# A nanobody against the tyrosine loop of a bacterial avidin

A tyrosine sits between a glycine and a proline in a loop of avidin from Parashewanella, offering an aromatic ring for a binder to fit around. This tyrosine and the neighbouring strands formed the site for a nanobody design.

Target sequence: MKRLFHIAIFALSFTSLNTFCQSNFGARRLIGTWKNERGSTLTITQTENDDFIGTFITAVADTKSCIGYPIPFKGSSNGNALAISMSLKDCGSPTTIAMVGNVSKDNKTLDTIYLVQNKGLDSWKARITGHDLYFNVN

Starting nanobody: QVQLQESGGGLVQAGGSLRLSCVASGRLSSDYFMVWFRQAPGKERKFVAAIKGSVTNYAESVKGRFTISRDNAKNTVHLQMNSLKPEDTAVYYCHSFSVRTGEKYWGKGTQVTVSS

Modelled complex:
């Protein structure tokens, strides 16, 4: 009796809260510009359901031809969690970047871990990882 | 399918000015970034300037000297280059892309040579 009561209540609560949370957090909350302390920006311009697109402008890069260039990216979200991928091919870099991140409840911060993978002959050691904190500038 | 054609390159003395143009063969919506890159002999291609709608961005090395602008009626983007230096010598490429559609286009380039 005790165990069946908890399961029923928990299941109903999950269904309602999940739907409500996704609708409030969705497309419009992510749209805007996010800037880190190094001056790099993520600008999310459009969303479709949980997917989004935008541009990344880096203030720092080993490949200087990419500094200032608006690199197109695609991303996906699940509530306050997100993932982003981009290729720097068009600005002349051998690099791809993947990020995962967490948007704060107040929508002021985006806390990320990123992976950088350079193209090359069969070397997984061309990977770099790091951490970046972005602030909403809107 | 869109083709990009650059023009306005040439030889100019240091301190002089040139205006580059890039004409698209098909209509590009305001959703497209229009971009200039340049490539000096033996060097990597480098970003110069970008425009989308009214928003512009410049490489640090050209800020205050170069101005990007767009004429939507003529389907043309311009690069006004003032106070030219020998280090601005390069082939200048027009580039365009849409983040929404993933479409990308490159021009064939125009030579700019700045003599000292």
């Amino acid at each position: 009796m005790k165990r069946l009561f908890h399961i029923a209540i928990f299941a109903l609560s999950f269904t309602s809260l999940n739907t409500f949370c996704q609708s409030n957090f969705g497309a419009r909350r992510l749209i805007g510009t996010w800037k880190n302390e190094r001056g790099s920006t993520l600008t999310i311009t459009q969303t479709e359901n949980d997917d989004f697109i935008g541009t990344f402008i880096t203030a720092v890069a080993d490949t200087k031809s990419c500094i200032g260039y608006p690199i197109p990216f695609k991303g996906s979200s699940n509530g306050n969690a997100l993932a982003i991928s981009m290729s720097l091919k068009d600005c002349g870099s051998p690099t791809t970047i993947a990020m995962v991140g967490n948007v704060s409840k107040d929508n002021k911060t985006l806390d990320t871990i990123y992976l950088v993978q350079n193209k090359g002959l069969d070397s997984w050691k061309a990977r770099i990882t790091g951490h970046d904190l972005y602030f909403n500038v809107n | 399918q869109v083709q990009l054609q650059e023009s306005g390159g040439g030889l100019v003395q240091a301190g002089g000015s040139l205006r580059l143009s890039c004409v698209a063969s098909g209509r590009l919506s305001s959703d497209y970034f229009m971009v200039w890159f340049r490539q000096a002999p033996g060097k990597e291609r480098k970003f110069v300037a970008a425009i989308k709608g009214s928003v512009t961005n410049y490489a640090e090395s050209v800020k205050g000297r170069f101005t990007i602008s767009r004429d939507n009626a003529k389907n043309t983007v311009h690069l006004q280059m003032n106070s030219l230096k020998p280090e601005d010598t390069a082939v200048y490429y027009c580039h365009s892309f849409s983040v929404r559609t993933g479409e990308k286009y490159w021009g064939k380039g125009t030579q700019v040579t700045v003599s000292s």

Residues are numbered sequentially along each chain, not by an antibody scheme. Every structure and every effect on binding here was computed, not measured.

In the starting model, the target's Tyr69 was surrounded by the binder's Val35, Phe37, Phe47 and Phe97. The binder's Phe47 also made a backbone hydrogen bond with the target's Ser65, and its Lys104 formed a salt bridge with the target's Asp90. Each trial made substitutions in the parent, meaning the best design up to that point.

## CDR3 and the target's strands

Trial 1 changed Phe97 to Pro and Val99 to Leu, both in CDR3. The phenylalanine had rested against the target's Tyr69 and Pro72, and the valine against its Ile53, Gly54 and Pro72. The predicted grip loosened greatly, and the parent stayed. The model could not place the variant reliably. Proline removes the aromatic ring and constrains the backbone, either of which could have unsettled the loop.

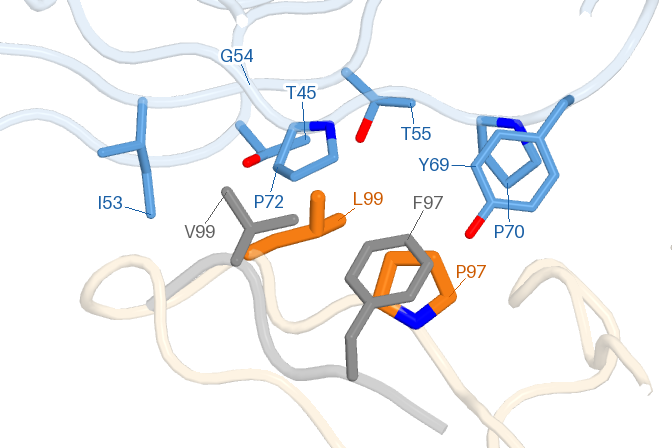
Phe97 to Pro and Val99 to Leu near the target's Ile53, Tyr69 and Pro72, with old side chains gray, new ones orange and target residues blue. Throughout, dashed lines are the polar contacts of just the one model drawn; some don't hold up in repeat predictions, and the text doesn't count them.

Trial 2 changed His95 to Lys and Val99 to Trp. The histidine had only grazed the target's Tyr69 and Asp90, while the valine lay on the strand surface. Predicted affinity weakened sharply, and the pair was dropped. No dependable pose emerged. Tryptophan may have been too bulky, or lysine may have put a charge too near the cluster around the tyrosine.

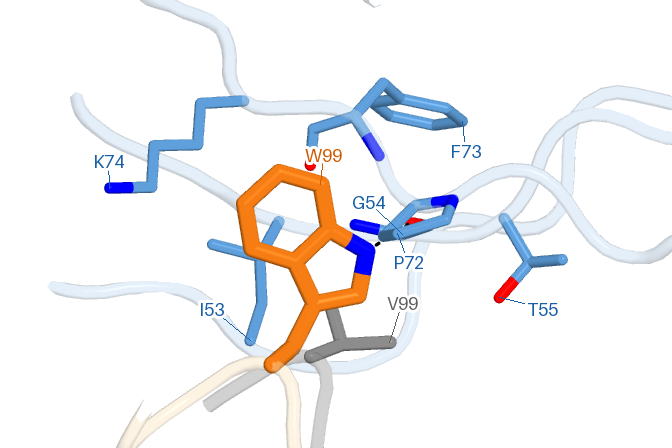
Val99 to Trp beside the target's Ile53, Gly54, Thr55 and Pro72.

Trial 3 changed Val99 to Leu and Arg100 to Leu, the arginine having leaned on the target's Gln46. Predicted binding was much higher, and this became the parent. Leu99 touched the target's Gly54, Thr55 and Pro72, and Leu100 kept the Gln46 contact. Elsewhere, the binder's Arg45 gained a hydrogen bond to the backbone of the target's Asp90, and its Phe47 reached the target's Pro70.

Leucine's longer reach may suit the space over a glycine, which has no side chain, though the two substitutions share the credit. The result also pointed to proline as the likelier problem in trial 1.

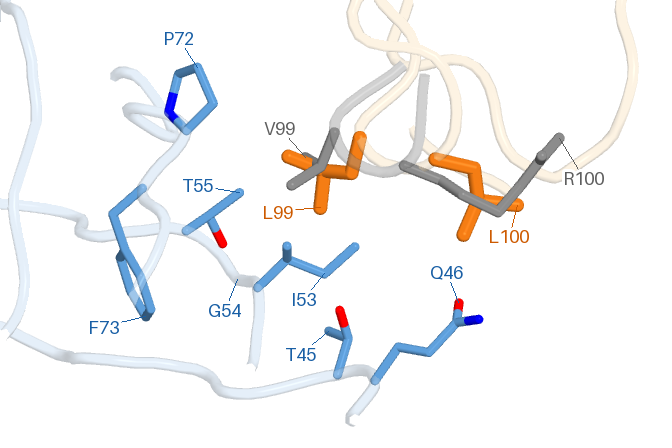
Val99 to Leu and Arg100 to Leu with the target's Gln46, Gly54, Thr55 and Pro72.

Trial 4 changed Tyr58 to Ile and Leu99 to Asp. Tyr58, in CDR2, had no lasting target contact, whereas Leu99 covered the target's Gly54, Thr55 and Pro72. This form was predicted to grip far less tightly and was discarded. Asp99 moved toward the target's Thr45, making a backbone hydrogen bond, and kept Thr55 but left Gly54 and Pro72. The binder's Phe97 and Leu100 gained contacts, while its Phe47 lost the target's Pro70. A carboxylate was probably a poor cover for this largely nonpolar patch.

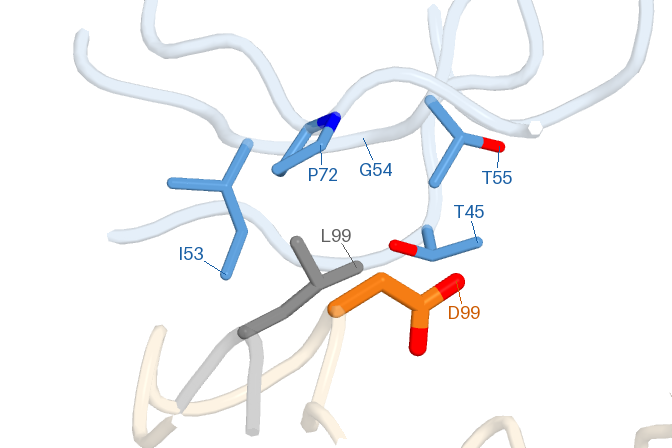
Leu99 to Asp among the target's Thr45, Gly54, Thr55 and Pro72.

## Around the target's Gly68, Tyr69 and Pro70

Trial 5 changed Tyr58 to Trp and Phe97 to Tyr, the first away from the target and the second against its Tyr69 and Pro72. Predicted binding strength seemed level with the parent's, so neither was carried forward. Tyr97 kept both contacts and added a hydrogen bond to the backbone of the target's Pro70. Trp58 brushed the target's Gly68, and Leu99 reached its Ile53. These additions brought no clear net benefit, for reasons the contacts did not reveal.

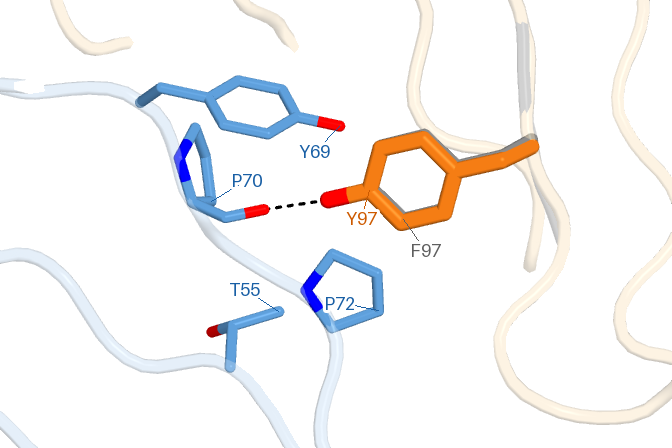
Phe97 to Tyr beside the target's Tyr69, Pro70 and Pro72.

Trial 6 changed Asn57 to Tyr and Leu99 to Thr. The asparagine, in CDR2, had lain against the target's Gly68 and hydrogen-bonded to its backbone, and the leucine had covered the strand patch. Much predicted affinity was lost, and the parent stood. The variant's position was uncertain. Tyrosine was perhaps too long to reproduce the backbone bond, and threonine offered less nonpolar surface than leucine.

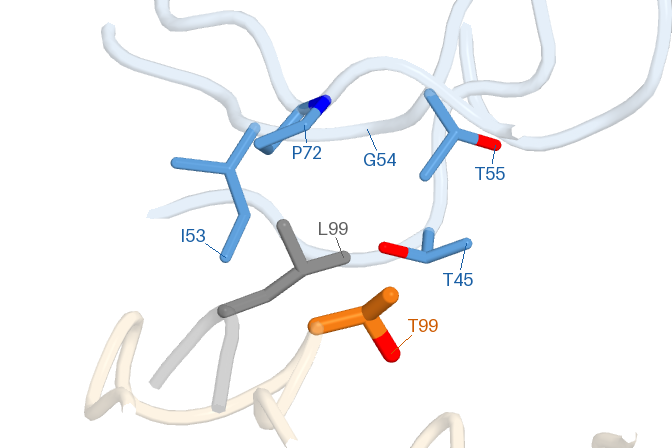
Leu99 to Thr near the target's Ile53, Gly54, Thr55 and Pro72.

Trial 7 changed Ala50 to Lys and Phe97 to Glu. The alanine, in CDR2, had touched the target's Pro70, and the phenylalanine its Tyr69 and Pro72. The modelled grip loosened greatly, and both were set aside. No convincing complex formed, plausibly because both substitutions put charges against rings that favor nonpolar partners.

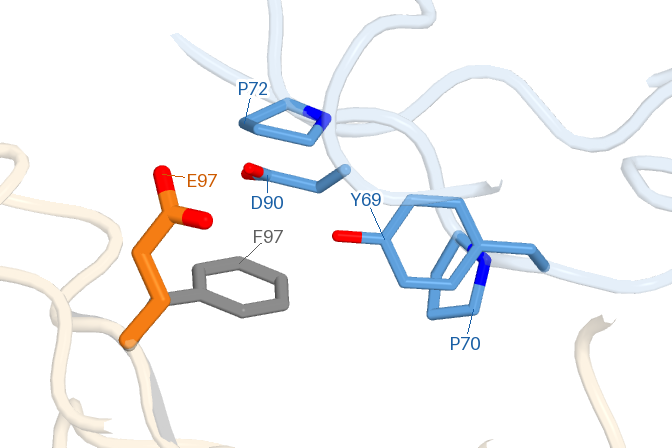
Phe97 to Glu, laid onto the parent's pose, near the target's Tyr69, Pro70 and Pro72.

Trial 8 changed Phe33 to Val and Asn57 to Ser. Phe33, in CDR1, had spanned the target's Thr55 and Pro70, while Asn57 held its Gly68. Predicted affinity weakened greatly, leaving the parent in place. The model found no trustworthy arrangement. Both replacements were smaller and may have left gaps around the target's loop.

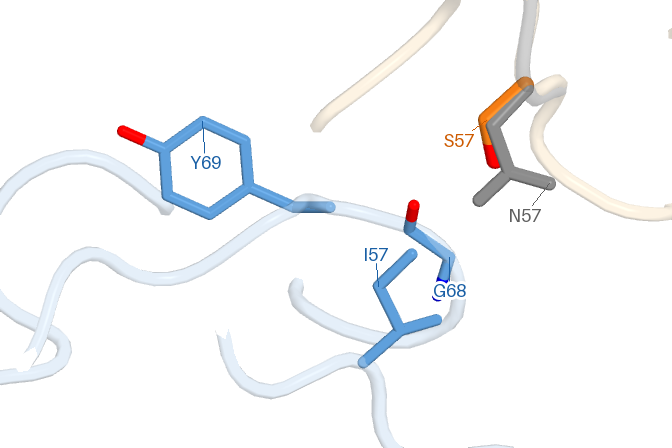
Asn57 to Ser, laid onto the parent's pose, near the target's Ile57, Gly68 and Tyr69.

Trial 9 changed Ala50 to Met and Ala59 to Gln. The former had met the target's Pro70, and the latter had just skimmed its Ile67. Predicted binding was lower, and the variant was not kept. Met50 still touched Pro70, but the binder's Phe47 no longer did, and Gln59 made no lasting contact. The longer methionine may have crowded its neighbour away from the proline.

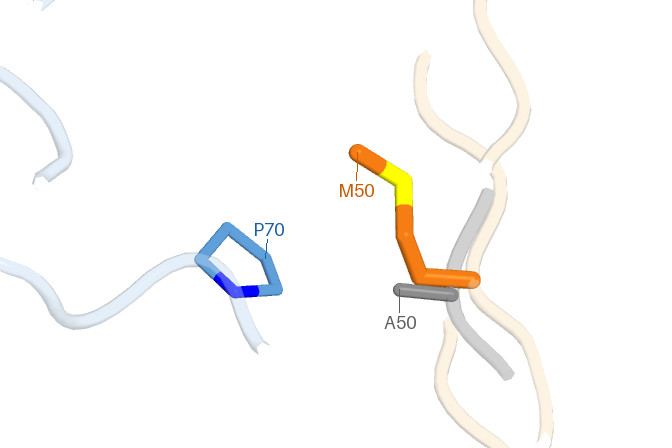
Ala50 to Met against the target's Pro70.

Trial 10 changed Asn57 to Ser and Leu99 to Val, altering the contacts with the target's Gly68 and with its strand patch. This form was predicted to grip much less tightly and was dropped. Ser57 kept the hydrogen bond to Gly68 but no longer nestled against it. Val99 touched the target's Ile53 and Pro72 instead of Gly54, Thr55 and Pro72, and the binder's Arg45 lost its bond to the target's Asp90. That resembled a reversal of trial 3, supporting a role for Leu99, although serine may also have cost something.

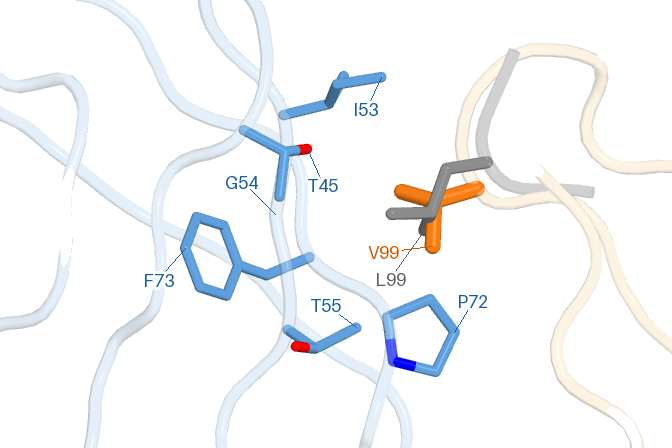
Leu99 to Val with the target's Ile53, Gly54, Thr55 and Pro72.

Trial 11 changed Phe33 to Tyr and Asn57 to Gly, where the old residues had touched the target's Thr55 and Pro70, and its Gly68, respectively. Predicted binding strength fell far below the parent's, so the parent remained. Tyr33 preserved the phenylalanine's contacts, while Gly57 lost hold of the target. Removing the asparagine was the more visible cause, though the added hydroxyl was never tested alone.

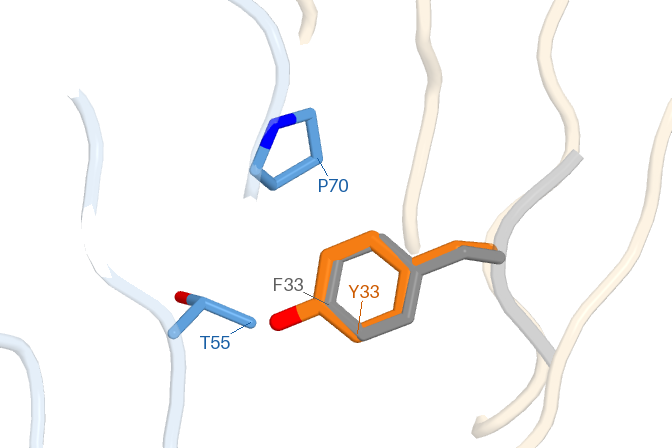
Phe33 to Tyr against the target's Thr55 and Pro70.

Trial 12 changed Ala50 to Thr and Phe97 to Trp, residues that had sat on the target's Pro70 and on its Tyr69 and Pro72. A great deal of predicted affinity was lost, and neither was retained. The model could not settle on a pose. Both side chains grew, so crowding around the target's rings was a reasonable explanation.

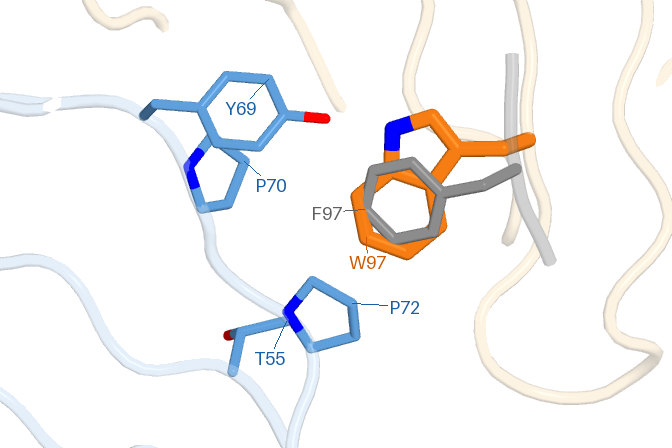
Phe97 to Trp near the target's Tyr69, Pro70 and Pro72.

Trial 13 changed Ala50 to Val and Phe97 to Ile at those same contacts. The predicted grip loosened sharply, and the parent was kept. Again the placement was unreliable. Both replacements were nonpolar, which suggested that shape mattered too: isoleucine lacks a flat face, and valine branches close to the backbone.

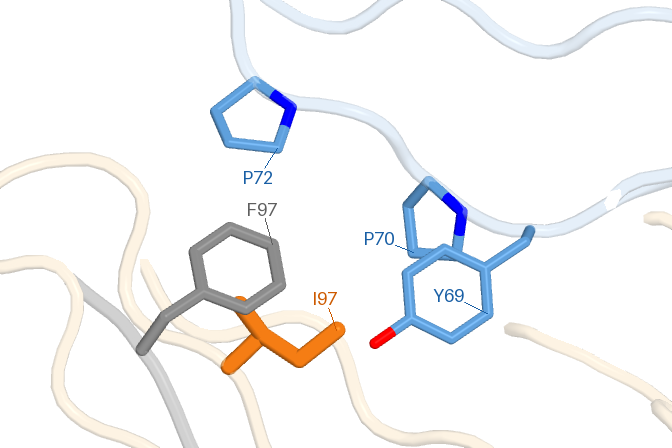
Phe97 to Ile beside the target's Tyr69, Pro70 and Pro72.

Trial 14 changed Val35 to Phe and Tyr58 to Arg. Val35, in CDR1, had touched the target's Tyr69, while Tyr58 had no steady partner. Predicted affinity weakened greatly, and the pair was discarded. No credible pose was found. A new ring at position 35 may have taken space that the target's tyrosine needed.

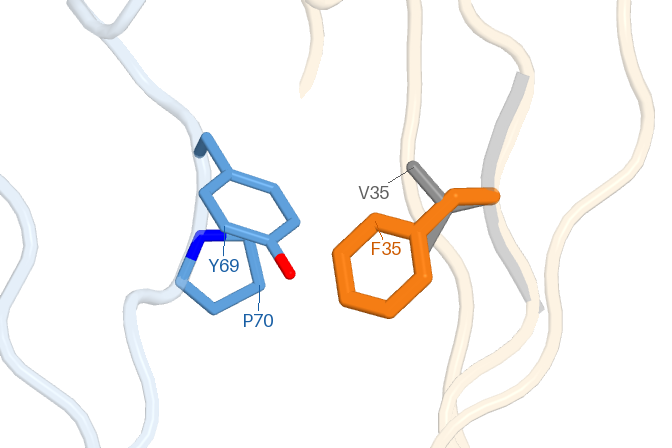
Val35 to Phe, laid onto the parent's pose, beside the target's Tyr69 and Pro70.

## CDR3 and the surface around the target's Pro72

Trial 15 changed Leu99 to His and Leu100 to Arg, replacing the leucines on the target's strand patch and its Gln46. Predicted binding was much lower, and the leucines stayed. The complex could not be modelled with confidence. Arg100 had been compatible with a pose in the starting design, so suspicion fell more on the rigid, polar histidine.

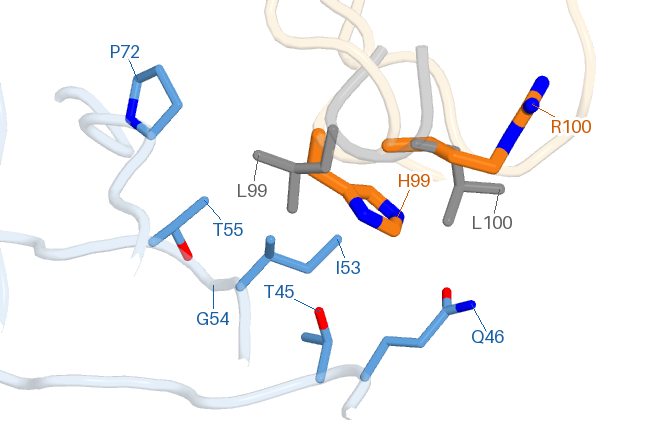
Leu99 to His and Leu100 to Arg, laid onto the parent's pose, near the target's Gln46, Gly54, Thr55 and Pro72.

Trial 16 changed Phe97 to Tyr and Thr101 to Ser. The phenylalanine had lain against the target's Tyr69 and Pro72, and the threonine had no lasting contact. This form was predicted to grip more tightly and became the parent. Tyr97 kept the ring contacts and hydrogen-bonded to the backbone of the target's Pro70, while Ser101 stayed clear of the target.

The new bond was an appealing explanation, but it had also appeared in trial 5 without a gain. Either Trp58 had offset it there, or Ser101 helped indirectly here.

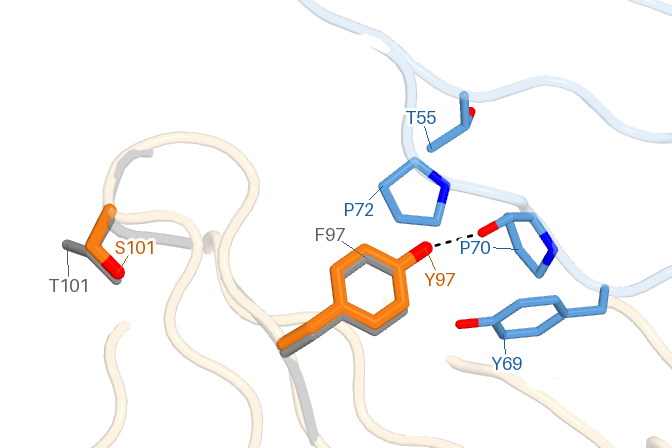
Phe97 to Tyr and Thr101 to Ser, with the target's Tyr69, Pro70 and Pro72.

Trial 17 changed Tyr97 to Leu and Leu99 to Ala. The tyrosine had engaged the target's Tyr69, Pro70 and Pro72, and the leucine in this parent covered its Ile53, Gly54, Thr55 and Pro72. Predicted binding strength was far below the parent's, and both were rejected. No stable placement emerged, probably because the ring, its hydroxyl and most of the neighbouring side chain went at once.

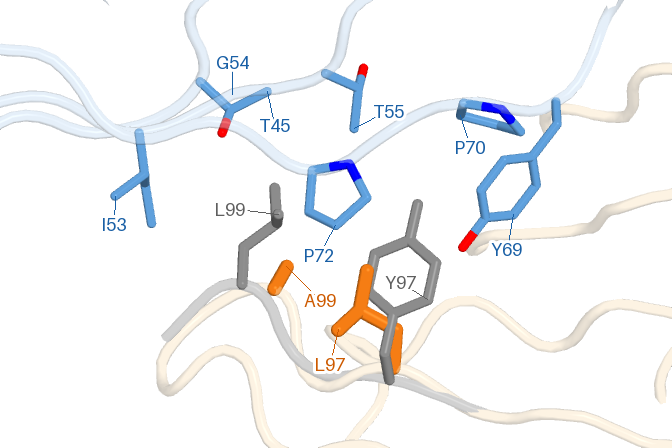
Tyr97 to Leu and Leu99 to Ala, laid onto the parent's pose, near the target's Ile53, Tyr69, Pro70 and Pro72.

Trial 18 changed Val35 to Leu and Ala50 to His, which had touched the target's Tyr69 and Pro70, respectively. Much predicted affinity was lost, and the parent remained. The model gave no dependable pose. As with the earlier substitutions at these positions, extra bulk may have kept the target's loop from seating.

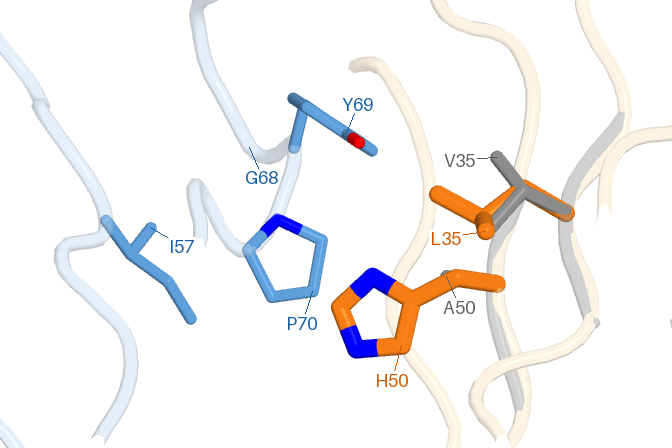
Val35 to Leu and Ala50 to His, laid onto the parent's pose, near the target's Gly68, Tyr69 and Pro70.

## What this target wants

The best design came from trial 16 and carried Phe97 to Tyr, Val99 to Leu, Arg100 to Leu and Thr101 to Ser. Its predicted binding was far stronger than the starting nanobody's, although the modelled interface was only moderately confident.

Final nanobody: QVQLQESGGGLVQAGGSLRLSCVASGRLSSDYFMVWFRQAPGKERKFVAAIKGSVTNYAESVKGRFTISRDNAKNTVHLQMNSLKPEDTAVYYCHSYSLLSGEKYWGKGTQVTVSS

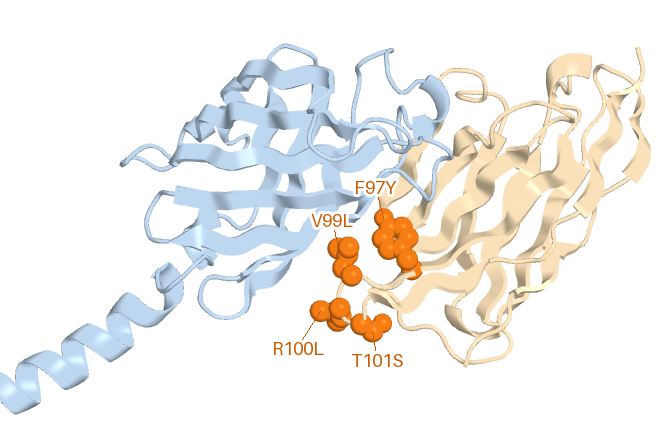
The whole final complex, with the target pale blue, the binder pale orange and side chains that differ from the start shown as orange spheres.

The predictions favored a close, mostly nonpolar fit around the target's Tyr69, Pro70 and Pro72. On the binder, that meant tyrosine or phenylalanine at 97, aromatic rings at 33, 37 and 47, and small residues at 35 and 50. Leucine was favored at 99, over the target's strands, together with leucine at 100 beside its Gln46.

Polar contacts held the edges. The binder's Asn57 bonded to the backbone of the target's Gly68, Phe47 to that of Ser65, and Arg45 to those of Lys89 and Asp90. The binder's Lys104 paired with Asp90, and its Trp106 lay against that residue. Of these binder positions only 57 was varied, and every variant that replaced its asparagine fared much worse.

The predictions argued against extra bulk at 35 or 50, against nonaromatic residues or tryptophan at 97, and against polar, charged, smaller or much larger residues at 99. Because every trial paired two substitutions, these preferences were inferred from recurring patterns and remain uncertain for any single residue.